# Design review of an antibody Fv against a helix-turn-helix protein

The target was a DNA-binding helix-turn-helix protein, possibly one domain of a larger chain. Its site was largely helical, with adjoining loops, and mixed nonpolar side chains with polar and charged ones. All structures and effects on binding were computed rather than measured.

Target sequence: MCETDLQMPNLGLRIKTQLVAHGYTQKDAAGVLGISEATLSNKITGKIKFRAEEIASLAYWLGVPSDGLLGLKPLEVA

Starting Fv: VH: QVQLQESGPGLVKPSETLSLTCTVSGFSVSGYDLHWVRQAPGKGLEWLGVIFTDGETYYNTPFTSRLTISVDTSKNQFSLKLSSVTAADTAVYYCARIGIGAIDHWGQGTLVTVSS VL: EIVLTQSPDFQSVTPKEKVTITCRASQSVRKFLHWYQQKPDQSPKLLIKHATELASGIPSRFSGSGSGTDFTLTINSLEAEDAATYYCQQLNTLPYTFGQGTKLEIK

Numbering runs sequentially along each chain, not by an antibody scheme, and binder residues are labelled heavy or light. Each step edited the reference, meaning the best design up to that point.

Step 1. With heavy D33G/Y58F, predicted binding went down sharply, and the starting design remained the reference. Heavy D33 in CDR-H1 had grazed target V20, and heavy Y58 in CDR-H2 had rested against target L13. The variant could not be placed reliably on the target, and the effect of removing a side chain could not be separated from that of removing a hydroxyl.

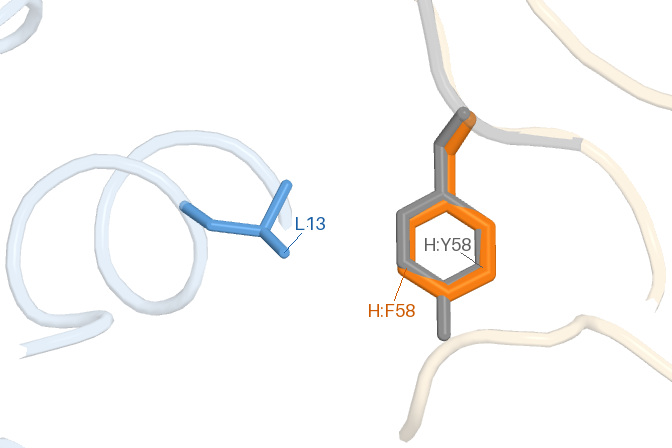
Heavy Y58F is overlaid on the earlier pose near target L13, with the old side chain gray, the new one orange and the target residue blue. Dashes in these pictures mark polar contacts in a single prediction; the text follows the consensus of the predictions, so the two can differ.

Step 2. What heavy I100G did was boost predicted binding, and it was carried forward. This CDR-H3 position only brushed target G23, before and after, while light N92 lost its backbone hydrogen bond to target Q18. The contacts did not explain the gain, though glycine may have let the loop settle more easily than a branched side chain did.

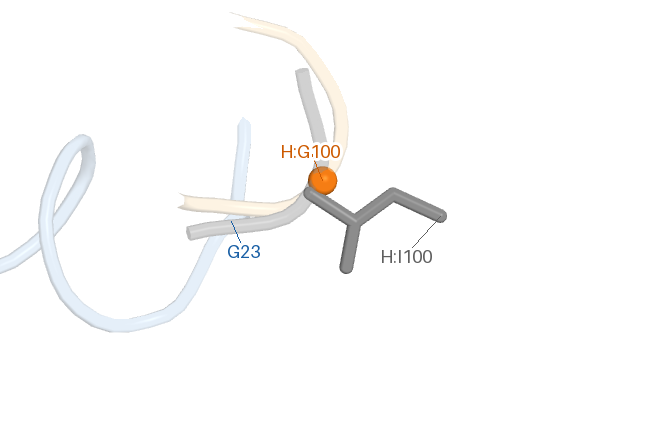
Heavy I100G is shown beside target G23.

Step 3. For light L94F/Y96R, predicted affinity fell far below that of the reference. In CDR-L3, light L94 had leaned on target L13, and light Y96 had skimmed target T17 and V20. No dependable binding arrangement emerged. Either a bulkier ring or a positive charge near nonpolar surface could have been responsible, and neither edit was kept.

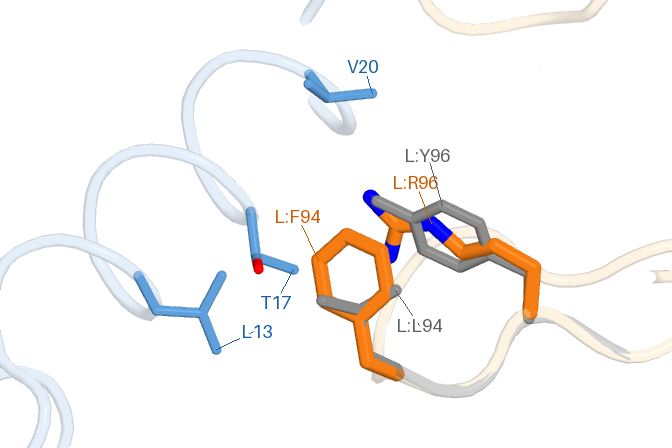
Light L94F/Y96R is overlaid on the earlier pose with target L13, T17 and V20.

Step 4. When light F32H was introduced, modelled binding weakened, so the reference stood. Light F32 in CDR-L1 had lain against target A21 and H22. Histidine kept those contacts and hydrogen-bonded to the backbone of target A21, but light H50 lost its own bond to that backbone. Heavy F52 also lost its packing against target V20, while heavy E56 gained contact with target T45. The more polar ring apparently traded one hydrogen bond for another at some cost in nonpolar packing.

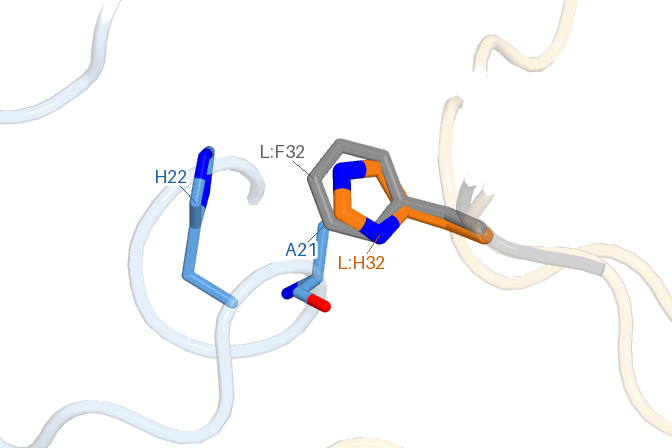
Light F32H is shown with target A21 and H22.

Step 5. Relative to the reference, heavy Y58G was predicted to bind worse and was dropped. The tyrosine had covered target L13, whereas glycine made no lasting contact. Light N92 regained its backbone hydrogen bond to target Q18, but that seemingly could not make up for uncovering a hydrophobic side chain.

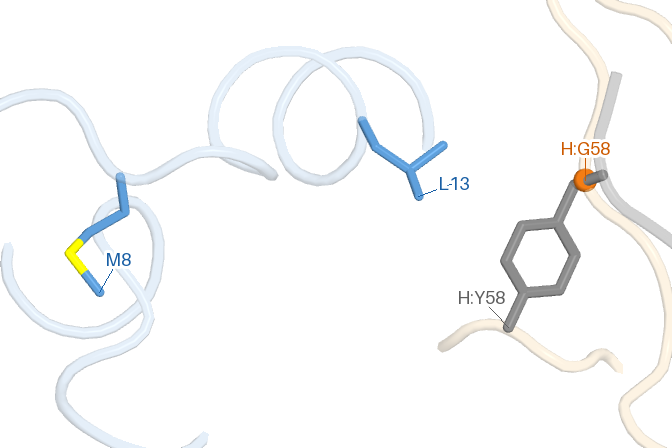
Heavy Y58G is shown with target M8 and L13.

Step 6. With heavy G101M/light R30K, predicted binding dropped steeply, and the pair was set aside. Heavy G101 had sat just within reach of target V20, A21 and G23, and light R30 had hydrogen-bonded to target Q18. The variant had no trustworthy placement. Methionine may have crowded CDR-H3, or lysine may have failed to replace arginine's broader hydrogen-bonding group.

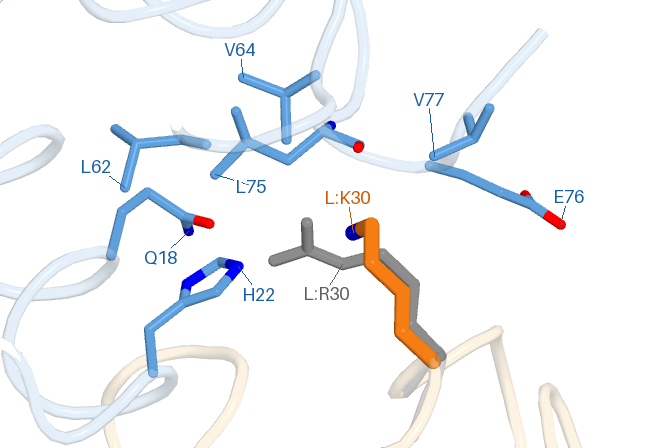
Light R30K is overlaid on the earlier pose among target Q18, H22, L62, V64, L75, E76 and V77.

Step 7. The effect of heavy D54Q was to reduce predicted binding greatly, so aspartate stayed. Heavy D54 had both packed against target K16 and formed a salt bridge with it, whereas the variant's position on the target was uncertain. Glutamine is longer and neutral, which suggested that this lysine needed a short, negatively charged partner here, even with heavy E56 available.

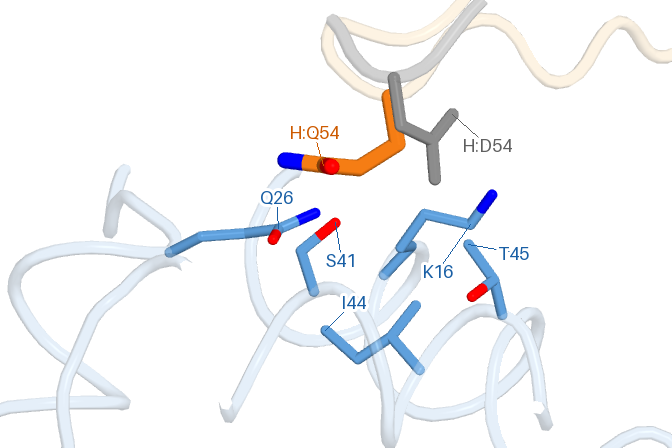
Heavy D54Q is overlaid on the earlier pose with target K16, Q26, S41, I44 and T45.

Step 8. For light F32Q, computed affinity decreased markedly, and the reference was unchanged. The phenylalanine's packing against target A21 and H22 gave way to a complex that could not be modelled with confidence. Together with the milder loss for histidine, this suggested that a flat ring mattered here and that a nonpolar one fitted best.

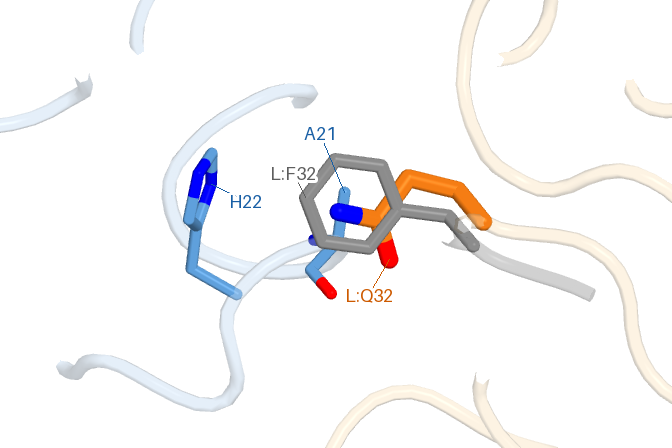
Light F32Q is shown with target A21 and H22.

Step 9. When heavy D33S was introduced, predicted binding improved, and the edit joined heavy I100G in the reference. Serine, like aspartate, only grazed target V20. Elsewhere, light N92 recovered its backbone hydrogen bond to target Q18, and light Y96 settled against target T17. Removing a charge beside a valine may have made burial easier. Glycine had also removed that charge in step 1, but it left no side chain and came with a second edit.

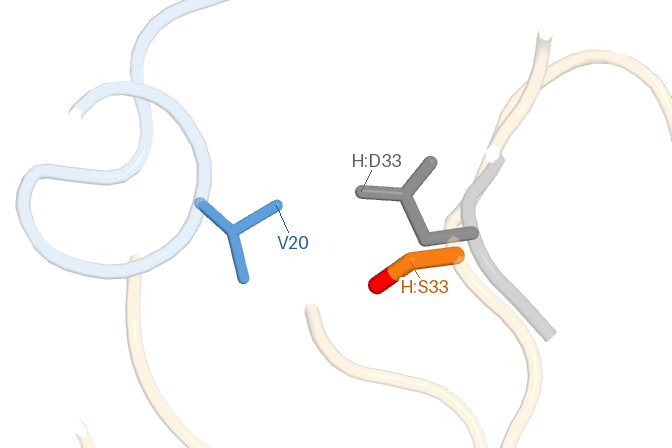
Heavy D33S is shown beside target V20.

Step 10. Relative to the reference, heavy F52E/light S28K was expected to bind far worse and was discarded. Heavy F52 had spanned target L13, K16 and V20, and light S28 had touched target E76. No reliable complex was obtained. Putting a carboxylate in place of a ring on largely nonpolar surface was a plausible cause, but neither edit was tested alone.

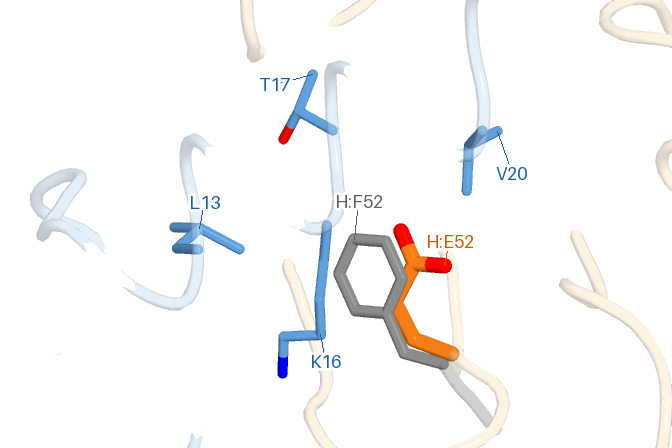
Heavy F52E is overlaid on the earlier pose with target L13, K16, T17 and V20.

Step 11. With heavy Y58G, now made alongside heavy S33, predicted binding went down, and tyrosine was retained. The contact with target L13 again disappeared, with nothing gained in return. The same loss in two backgrounds supported a packing role for this side chain.

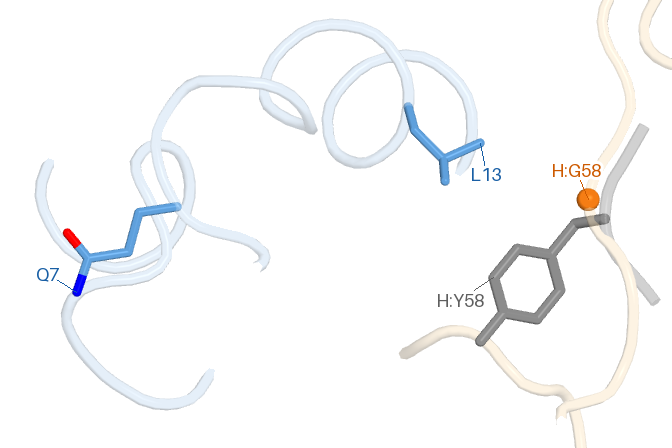
Heavy Y58G is shown with target Q7 and L13.

Step 12. What light H50F did was cut predicted binding severely, leaving the reference in place. Light H50 in CDR-L2 had hydrogen-bonded to the backbone of target A21 and rested against target H22. The variant found no convincing placement. Phenylalanine offers a ring but no hydrogen-bonding atoms, so the loss of that polar contact may have been the cause.

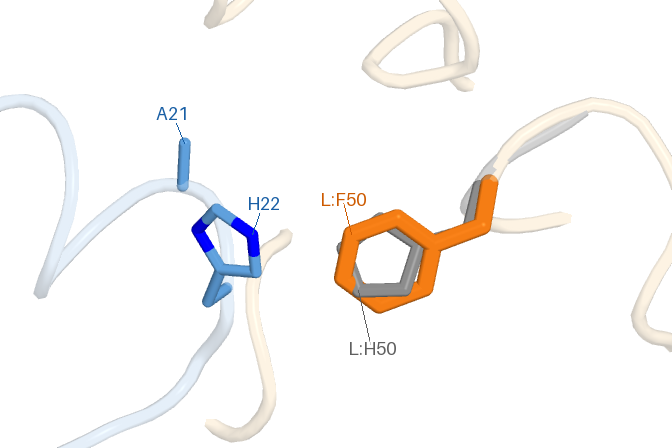
Light H50F is overlaid on the earlier pose with target A21 and H22.

Step 13. For heavy I103T/light L91V, predicted affinity increased, and both edits entered the reference. Heavy position 103 made no lasting target contact with either residue. Light L91 had only skimmed target T17 and A21, whereas valine packed against target A21. Heavy S33 also closed onto target V20, and light R30 gained a hydrogen bond to the backbone of target L62. Packing was lost between light H50 and target H22, and between light Y96 and target T17. The shorter valine may have allowed closer seating, although an indirect effect of the threonine could not be excluded.

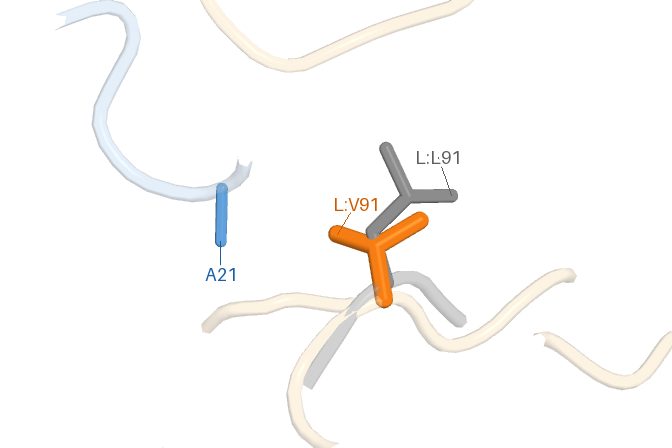
Light L91V is shown beside target A21.

Step 14. When heavy Y59H was introduced, modelled binding was left essentially unchanged, and the edit was not kept. Neither ring held a steady contact with the target, which probably explained why this position tolerated a change despite adjoining heavy Y58.

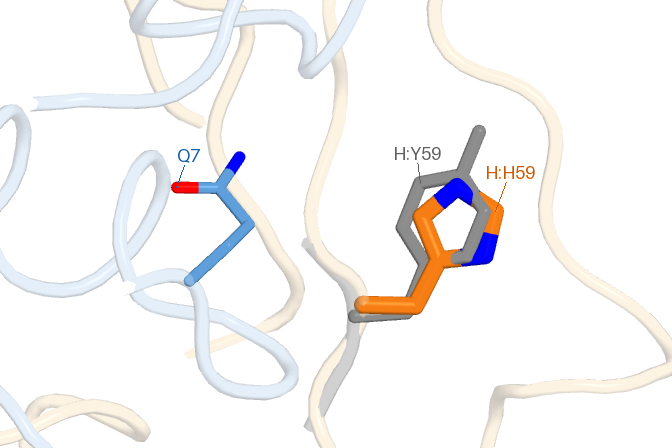
Heavy Y59H is shown with target Q7.

Step 15. Relative to the reference, heavy G101K/light T93D was predicted to bind far worse and was rejected. Heavy G101 had lightly touched target V20 through G23, but lysine brushed only the last of these. Light D93 kept a faint contact with target T17 and added another with target L75. Heavy S33 and I98 both lost their packing against target V20, and light R30 lost its bond to the backbone of target L62. As in step 6, a long side chain at heavy 101 may have held the surfaces apart, but a second edit clouded both results.

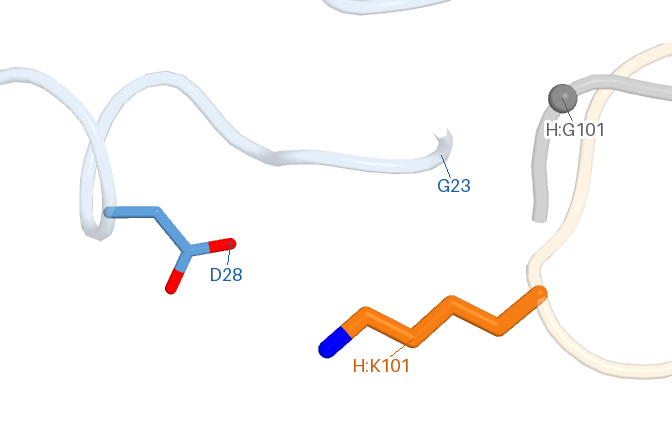
Heavy G101K is shown with target G23 and D28, with the old binder overlaid on the new pose.

Step 16. With light H50W, predicted binding went down sharply, and histidine stayed. Light H50 had supplied a hydrogen bond to the backbone of target A21, while the variant could not be positioned with confidence. Tryptophan can donate a hydrogen bond, so this result and that for phenylalanine suggested a need for a ring both compact and polar.

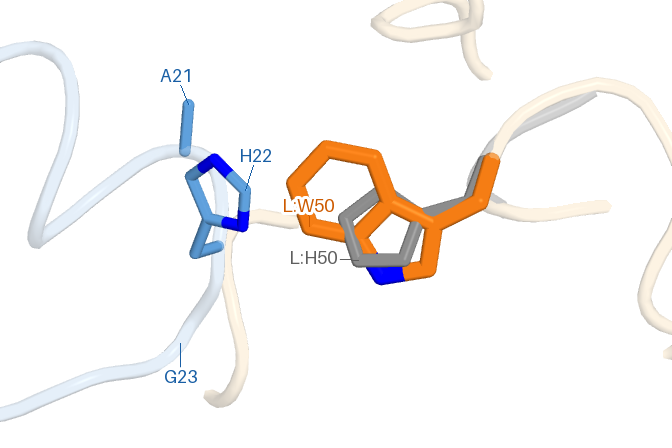
Light H50W is overlaid on the earlier pose with target A21, H22 and G23.

The best design overall came from step 13 and carried heavy D33S/I100G/I103T and light L91V. It was predicted to bind far better than the start, with a confidently modelled interface.

Final Fv: VH: QVQLQESGPGLVKPSETLSLTCTVSGFSVSGYSLHWVRQAPGKGLEWLGVIFTDGETYYNTPFTSRLTISVDTSKNQFSLKLSSVTAADTAVYYCARIGGGATDHWGQGTLVTVSS VL: EIVLTQSPDFQSVTPKEKVTITCRASQSVRKFLHWYQQKPDQSPKLLIKHATELASGIPSRFSGSGSGTDFTLTINSLEAEDAATYYCQQVNTLPYTFGQGTKLEIK

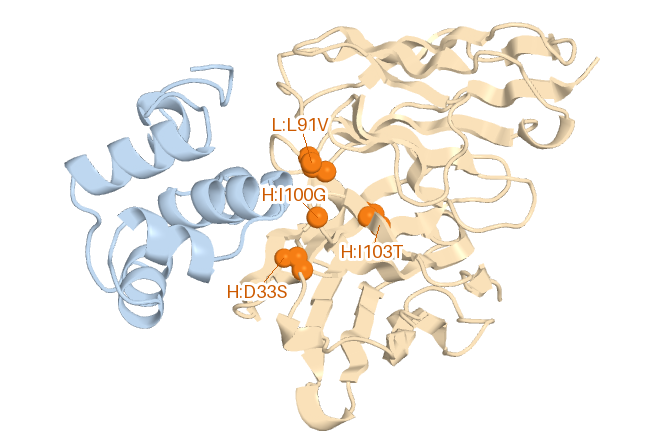
The whole final complex is shown with the target pale blue, the binder pale orange and the side chains that differ from the start as orange spheres.

The predictions favored nonpolar cover for target L13 and V20, supplied between them by heavy F52, Y58 and I98 and light L94, with acidic heavy D54 and E56 pairing with target K16. Around target A21, they favored a nonpolar ring at light 32 and a compact hydrogen-bonding histidine at light 50. Valine suited light 91, at least in company with heavy T103. Light R30 and N92 provided hydrogen bonds to target Q18 and nearby loop backbone, though neither was varied alone.

Small, neutral residues were favored near target V20 and G23: serine at heavy 33, glycine at heavy 100 and, less certainly, glycine at heavy 101. The predictions argued against neutralizing heavy D54, stripping the side chain from heavy Y58, making light F32 polar or enlarging light H50. Paired edits gave more tentative warnings against charge at heavy 52 or light 96 and long side chains at heavy 101.